Substitutions in a minibinder for RNA polymerase subunit sigma-24

The binder covers a mostly helical surface of RNA polymerase subunit sigma-24 from Planctomycetota, where leucine, valine, methionine and aromatic side chains lie among several arginines. It is a 69-residue minibinder that meets this surface mainly through its second helix. All structures and binding outcomes described here are computed, and none comes from an experiment.

Target sequence: MTHRDPPTNGPQKPIDWGACLAEHERWLRAVILARTGEPQAVDEVWQEVSLAAIEQRAPLADRDKVPPWLYRLAVIRSVRYRRQRARQRKRLARLAAESNGRSAASDDPFEWLLGEERRELVRRALDKLTGRDAEILMLKYNERWSYRQIAALLGISESAVDARVFRARERLRRQLATYFSDRDV

Starting binder sequence: MKIKDLSKKEKKEIFEYLLSNTEKKFNEAEKKINEMEKEDPNSEDAKRLRVVLYVLFEFRHEKLAKKFL

The predicted pose of the binder on its target:
Amino acid sequence: MTHRDPPTNGPQKPIDWGACLAEHERWLRAVILARTGEPQAVDEVWQEVSLAAIEQRAPLADRDKVPPWLYRLAVIRSVRYRRQRARQRKRLARLAAESNGRSAASDDPFEWLLGEERRELVRRALDKLTGRDAEILMLKYNERWSYRQIAALLGISESAVDARVFRARERLRRQLATYFSDRDV
Amino acid sequence: MKIKDLSKKEKKEIFEYLLSNTEKKFNEAEKKINEMEKEDPNSEDAKRLRVVLYVLFEFRHEKLAKKFL
């Protein structure tokens, strides 16, 4: 897509990428977290997204196209990051198995008793979801986006958003059921 | 006494009582999450906990409604 000058000589029309990135940072970080599942990935991928946005002669003249464009970039970079990390983890796991038998003793049972179990439980439950499921739940519940906003971002209908939220919620519920069914129900 | 032996009015009253207790716990948990965000606006734990908090609330609401309504 070629660059286009703003159609008017009125108020400024050029995209202020610093302001745009700041405006969208919170929800884009949530997307990156959902897709990668790793804390250190969020800062790294966000910086790659920010740099790409600033360095490209923005192909966008239309501010309404900025959120979907940044979203696609964040997703692409998150998938690439995860693929690269998966290969490294597989190699390290093989080397560790060759040098020493794996032990389950690395999980300290007192870690649960010290109050950290809730955070680890939540992390594991969300990590079992697909990136798309985790993402839509983050947008809906953490970012508190309306179905209209989510639909516009994803290019789907509001009813399709509702169906995806429902399925993602049910999948998360199943991951959590082993931890809460005996205590709270 | 089993749930089936309760009147429709009694079932609704029990539902509303239990839902009110659930709402109190939800509000307490959300307050803690908001405190985490004040300390670290980029807290990943806060983001994850908020998603789970809302999903668990909806799950409990649905379970209570199915059981009593």

Each mutant carries one substitution in the binder and is compared with the working design, the best sequence up to that point.

Mutant 1. Glu58Asn leaves predicted affinity about the same. In the binder's second helix, Glu58 forms a salt bridge with target Arg169 and a hydrogen bond to target Tyr141, and rests against both. Asparagine gives up Tyr141 but still touches Arg169 and forms a hydrogen bond to it. A neutral polar partner for this arginine appears to be enough, though it offers no advantage, and Glu58 stays.

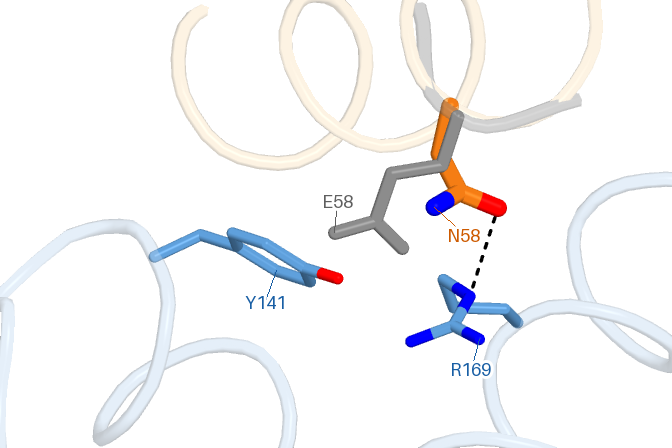
Glu58Asn beside target Tyr141 and Arg169, with the old side chain in gray, the new one in orange and the target's residues in blue. Each close-up shows one of several predicted models, with close polar atoms joined by dashes; the discussion ignores those that don't recur across predictions.

Mutant 2. Asp45Tyr is neither favored nor disfavored by the calculation. Asp45, early in the second helix, only grazes target Arg119, whereas the tyrosine ring lies against both Arg119 and Val122. The added surface may be offset by the loss of a negative charge near an arginine. The working design keeps its aspartate.

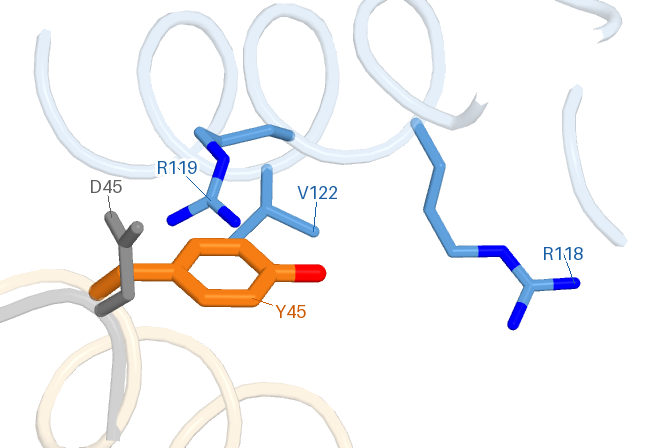
Asp45Tyr with target Arg118, Arg119 and Val122.

Mutant 3. With Leu49Ile, predicted binding hardly moves. One helical turn beyond Asp45, the leucine makes marginal contact with target Val122. Isoleucine, which branches closer to the backbone, meets target Leu113 and Arg119 instead. The position seems able to accept either aliphatic shape, and Leu49 is retained.

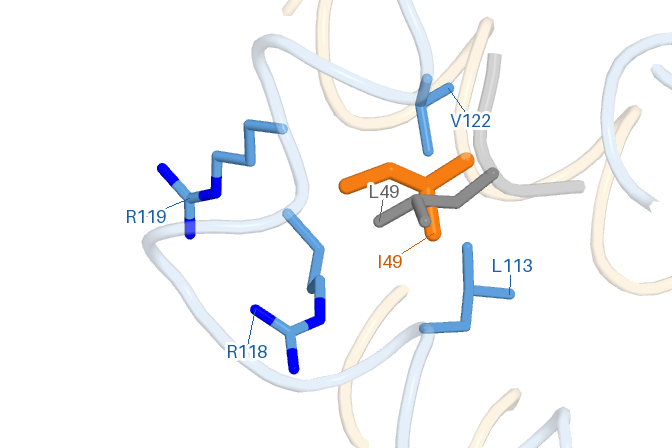
Leu49Ile with target Leu113, Arg118, Arg119 and Val122.

Mutant 4. Val51Tyr is predicted to diminish binding. Val51 sits in the middle of the second helix, against the hydrophobic side chains of target Leu137 and Met138. The tyrosine mutant cannot be placed on the target with confidence, so its contacts are unknown. A plausible inference is that a space suited to valine cannot hold a large ring with a polar tip. Valine remains.

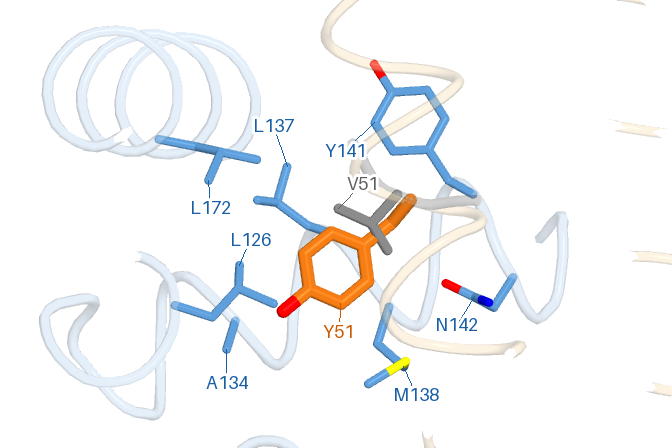
Val51Tyr among target residues including Leu137, Met138, Tyr141 and Leu172.

Mutant 5. Lys63Ala makes no appreciable difference to predicted affinity. Late in the second helix, Lys63 just brushes Val185, the last residue of the target, and alanine has no consistent contact at all. The lysine probably contributes little at this edge of the interface, but removing it gains nothing, so it stays.

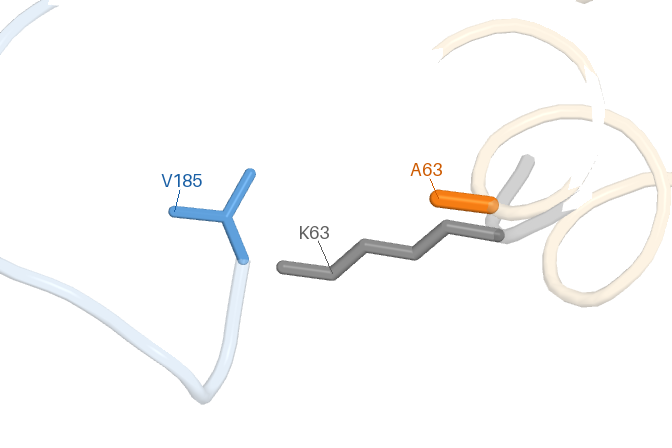
Lys63Ala near target Val185.

Mutant 6. The calculation rates Tyr54Met about level with the working design. From the second helix, Tyr54 leans on target Tyr141 and forms a hydrogen bond to target Arg144. Methionine preserves the contact with Tyr141 and loses the hydrogen bond, while elsewhere binder Lys25 comes to touch target Val185. This suggests that covering Tyr141 may matter more than bonding to Arg144. The substitution is not adopted.

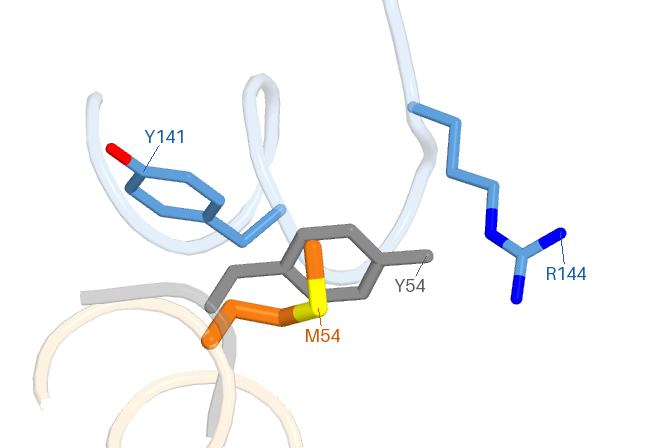
Tyr54Met with target Tyr141 and Arg144.

Mutant 7. Lys47Met is predicted to boost binding. Lys47, in the second helix, lies against target Met138 and Asn142, but its positive charge is close to that of target Arg26. Methionine keeps both contacts and adds target Ala30 and Leu33. Elsewhere, binder Asn42 settles against target Arg29, and binder Leu49 against target Val122. The likely explanation is that methionine offers a similarly long, flexible chain without the repulsion, and so suits these largely nonpolar neighbors. This mutant becomes the working design.

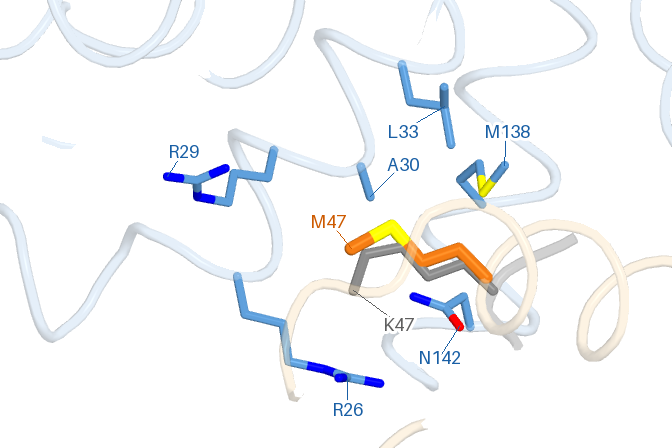
Lys47Met with target Arg26, Arg29, Ala30, Leu33, Met138 and Asn142.

Mutant 8. Predicted affinity holds steady with Leu49Val. In the working design, Leu49 now rests on target Arg119 and Val122, and the shorter valine exchanges these for target Leu113. As with isoleucine, the contacts shift without evident gain or loss, which suggests a loose fit at this part of the second helix. Leucine stays.

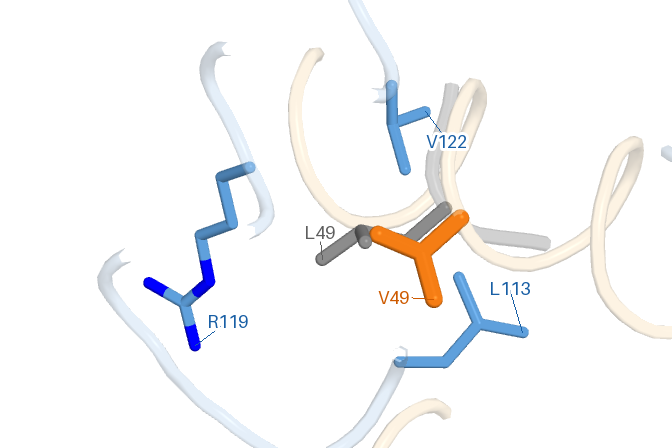
Leu49Val with target Leu113, Arg119 and Val122.

Mutant 9. Ala46His has essentially no effect on predicted binding. At this position early in the second helix, both alanine and histidine make only glancing contact with target Asn142. Binder Arg50 gains a hydrogen bond to that asparagine, with no apparent benefit. The larger side chain seems to find little to engage, and Ala46 is kept.

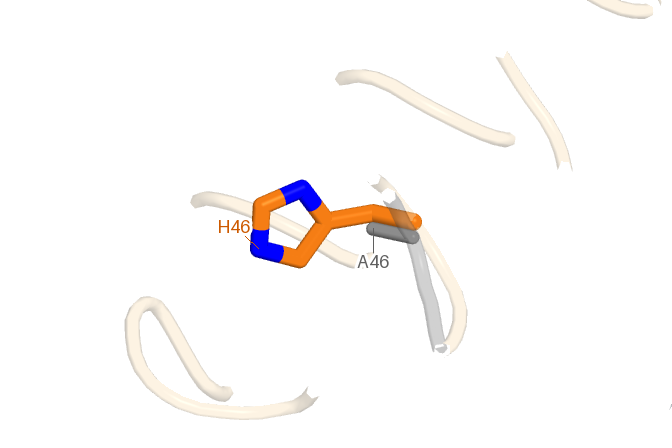
Ala46His, with no target residue close enough to be drawn.

Mutant 10. For Asn42Trp, the calculation shows no clear preference. Binder Asn42 lies in the loop before the second helix and touches target Arg29. Tryptophan spreads across target Glu25, Arg26 and Arg29, while binder Leu49 loses its contact with target Val122. An aromatic ring can lie well against arginines, but covering this charged patch appears to bring no net reward. The asparagine remains.

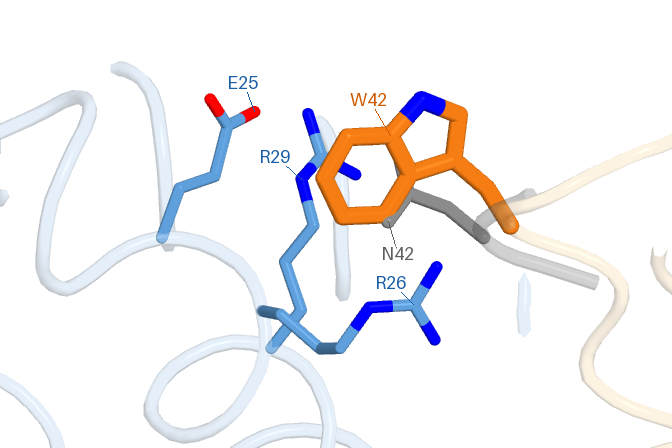
Asn42Trp with target Glu25, Arg26 and Arg29.

Mutant 11. Arg60Glu leaves predicted binding much as it was. Arg60, late in the second helix, only skims Asp184 and Val185 in the target's tail, and glutamate makes no lasting contact. Tolerance of a full charge reversal implies that little depends on this position. The working design is unchanged.

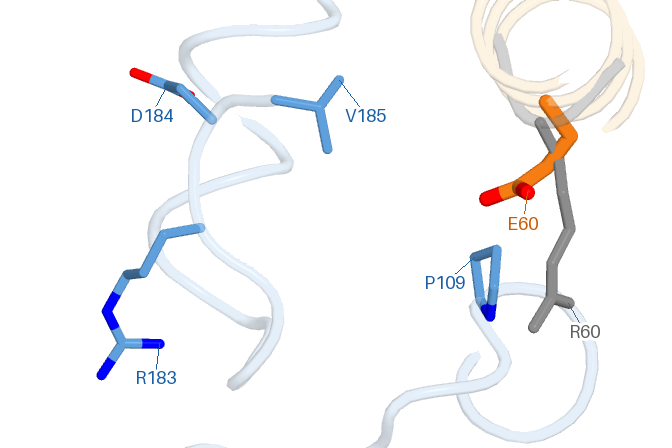
Arg60Glu with target Pro109, Arg183, Asp184 and Val185.

Mutant 12. Asn42Arg neither increases nor decreases predicted affinity to any clear degree. Like the asparagine, arginine in this loop touches target Arg29. It also forms a salt bridge with target Glu25, but brings its positive charge close to that of Arg29. Attraction and repulsion may roughly cancel, and the substitution is set aside.

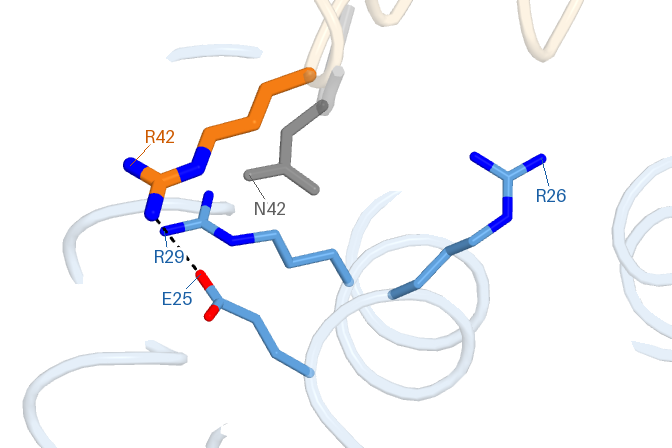
Asn42Arg with target Glu25, Arg26 and Arg29.

Mutant 13. With Arg48Asn, predicted affinity increases by a large margin. Arg48 reaches from the second helix to target Leu33, Arg123 and Leu126 and forms a hydrogen bond to the backbone of target Gly37, all while its charge sits near that of Arg123. The short, neutral asparagine keeps only the contact with Leu126. Relief of repulsion is a likely reason for the gain, and reduced bulk may also help. Whatever the cause, it outweighs the lost contacts in the calculation. Asn48 joins Met47 in the working design.

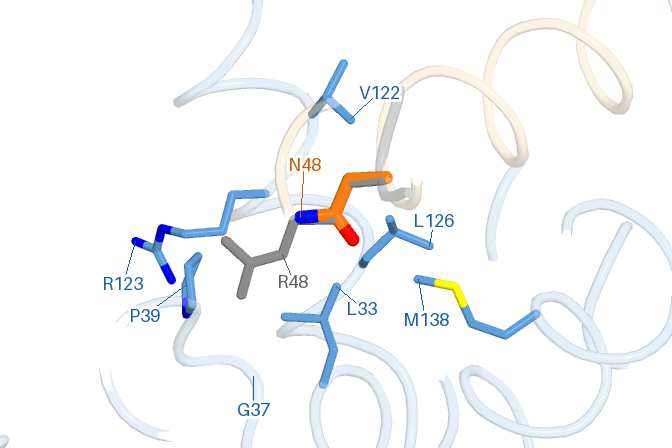
Arg48Asn among target residues including Leu33, Gly37, Arg123 and Leu126.

Mutant 14. Val55Met is disfavored by the calculation. Val55, in the middle of the second helix, fits against target Tyr141, Arg169 and Leu172, and methionine meets the same residues. Around it, binder Val51 gains contact with target Tyr141 and binder Tyr54 with target Arg144, while binder Leu56 loses target Leu176. These contacts do not clearly explain the decline, though the longer side chain may shift how the helix sits. Val55 is retained.

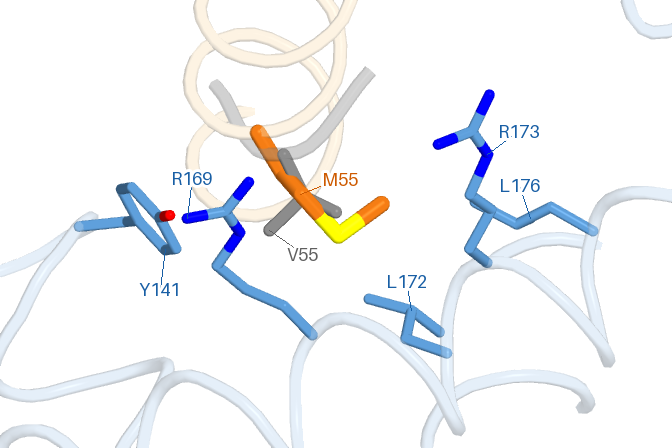
Val55Met with target Tyr141, Arg169, Leu172, Arg173 and Leu176.

Mutant 15. Lys63Arg is predicted to bind about as well as the working design. Here the lysine has only faint contact with target Asp184, and arginine has equally faint contact with target Arg183. Together with the alanine mutant, this suggests that the end of the second helix gains little from the target's tail. Lys63 stays.

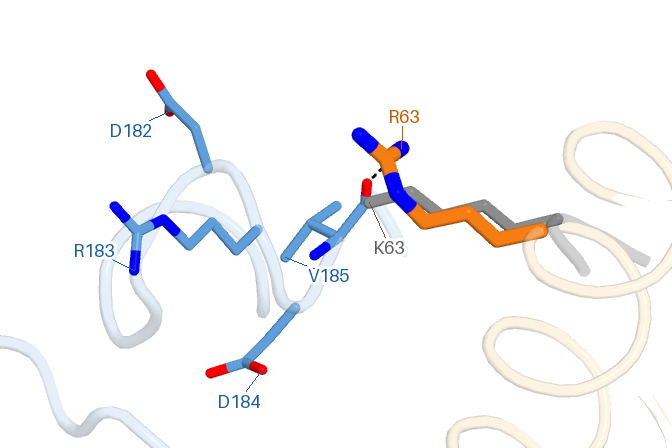
Lys63Arg with target Asp182, Arg183, Asp184 and Val185.

Mutant 16. Predicted affinity decreases with Val52Ile. From the center of the second helix, Val52 nestles against target Val122, Leu126 and Leu176. Isoleucine keeps these and also reaches target Leu113 and Leu172. Elsewhere, binder Val55 loses target Arg169, and binder Lys63 gains target Asp184. Extra hydrophobic contact would ordinarily be expected to help, so the site may already be full, with even one more carbon nudging the helix out of place. The valine is kept.

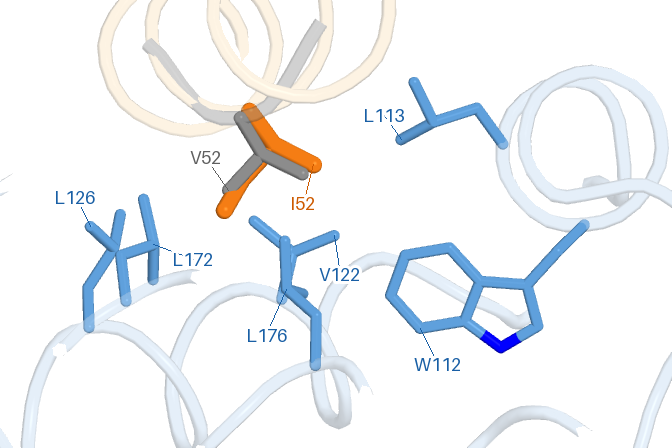
Val52Ile with target Trp112, Leu113, Val122, Leu126, Leu172 and Leu176.

Mutant 17. Met47Trp is predicted to diminish binding sharply. Met47, in the second helix, lies among target Ala30, Leu33, Met138 and Asn142. Tryptophan touches all of these and extends to target Arg26 and Arg29, so lost contacts cannot account for the result. The rigid double ring is probably too bulky for a site that a slender chain fills well. Set beside lysine and methionine, it suggests that the position needs the right shape as well as a neutral side chain. Met47 remains.

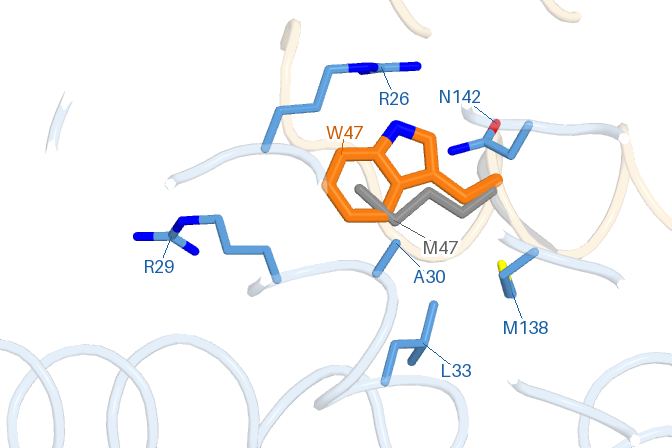
Met47Trp with target Arg26, Arg29, Ala30, Leu33, Met138 and Asn142.

Mutant 18. Asn42Tyr leaves predicted affinity roughly unchanged. Where the loop asparagine touches only target Arg29, tyrosine lies across target Glu25, Arg26 and Arg29 and forms a hydrogen bond to Glu25. As with tryptophan and arginine, the added interactions bring no clear gain, perhaps because they form at the rim of the interface, where water competes for polar groups. Asn42 is kept.

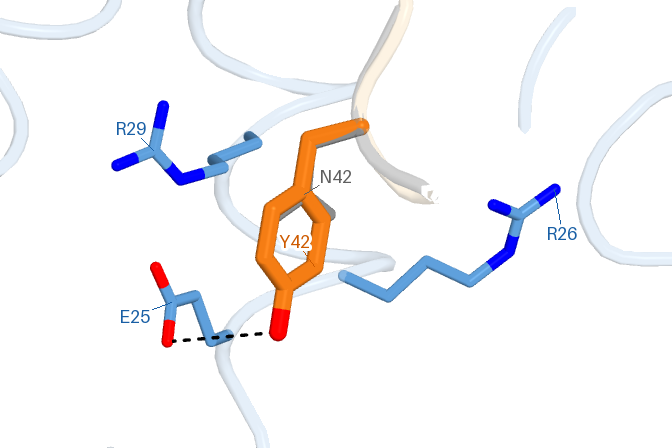
Asn42Tyr with target Glu25, Arg26 and Arg29.

The best design overall is mutant 13, which carries Lys47Met and Arg48Asn. The calculation favors it strongly over the starting binder and models its interface with confidence.

Final binder sequence: MKIKDLSKKEKKEIFEYLLSNTEKKFNEAEKKINEMEKEDPNSEDAMNLRVVLYVLFEFRHEKLAKKFL

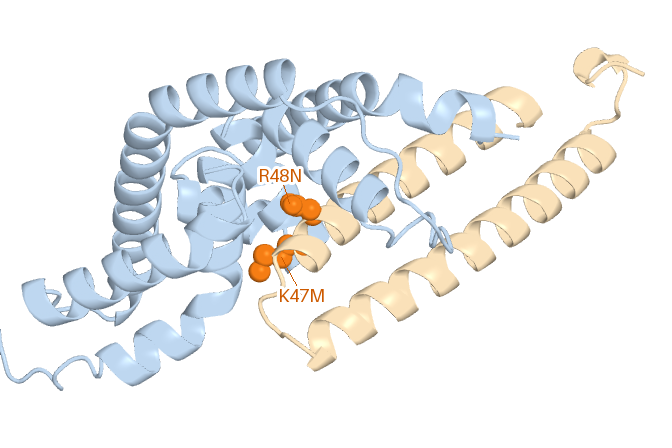
The whole final complex, with the target in pale blue, the binder in pale orange and the side chains that differ from the start as orange spheres.

The predictions favor a binder that presents compact hydrophobic side chains from the middle of its second helix. Val51 sits on target Leu137 and Met138, Val52 on target Val122, Leu126 and Leu176, and Val55 on target Tyr141, Arg169 and Leu172. The one enlargement tried at each position is disfavored. Binder Leu56 and Phe59 extend this face toward target Phe180 and Arg173, and binder Glu62 pairs with target Arg169, but these positions are untested.

Close to the target's arginines, the predictions favor neutral side chains at binder positions 47 and 48. Position 47 does best with a flexible, nonpolar methionine between target Leu33 and Met138. Position 48 does far better with a small polar asparagine against target Leu126 than with arginine. Position 54 accepts tyrosine or methionine over target Tyr141, and position 58 accepts glutamate or asparagine facing target Arg169.

Binder positions 42, 45, 46, 49, 60 and 63 tolerate every substitution tried, with no clear predicted gain even where contacts are added. The features to avoid, according to the predictions, are positive charge at positions 47 and 48, near target Arg26 and Arg123, a bulky ring at 47 or 51, and side chains larger than valine at 52 and 55.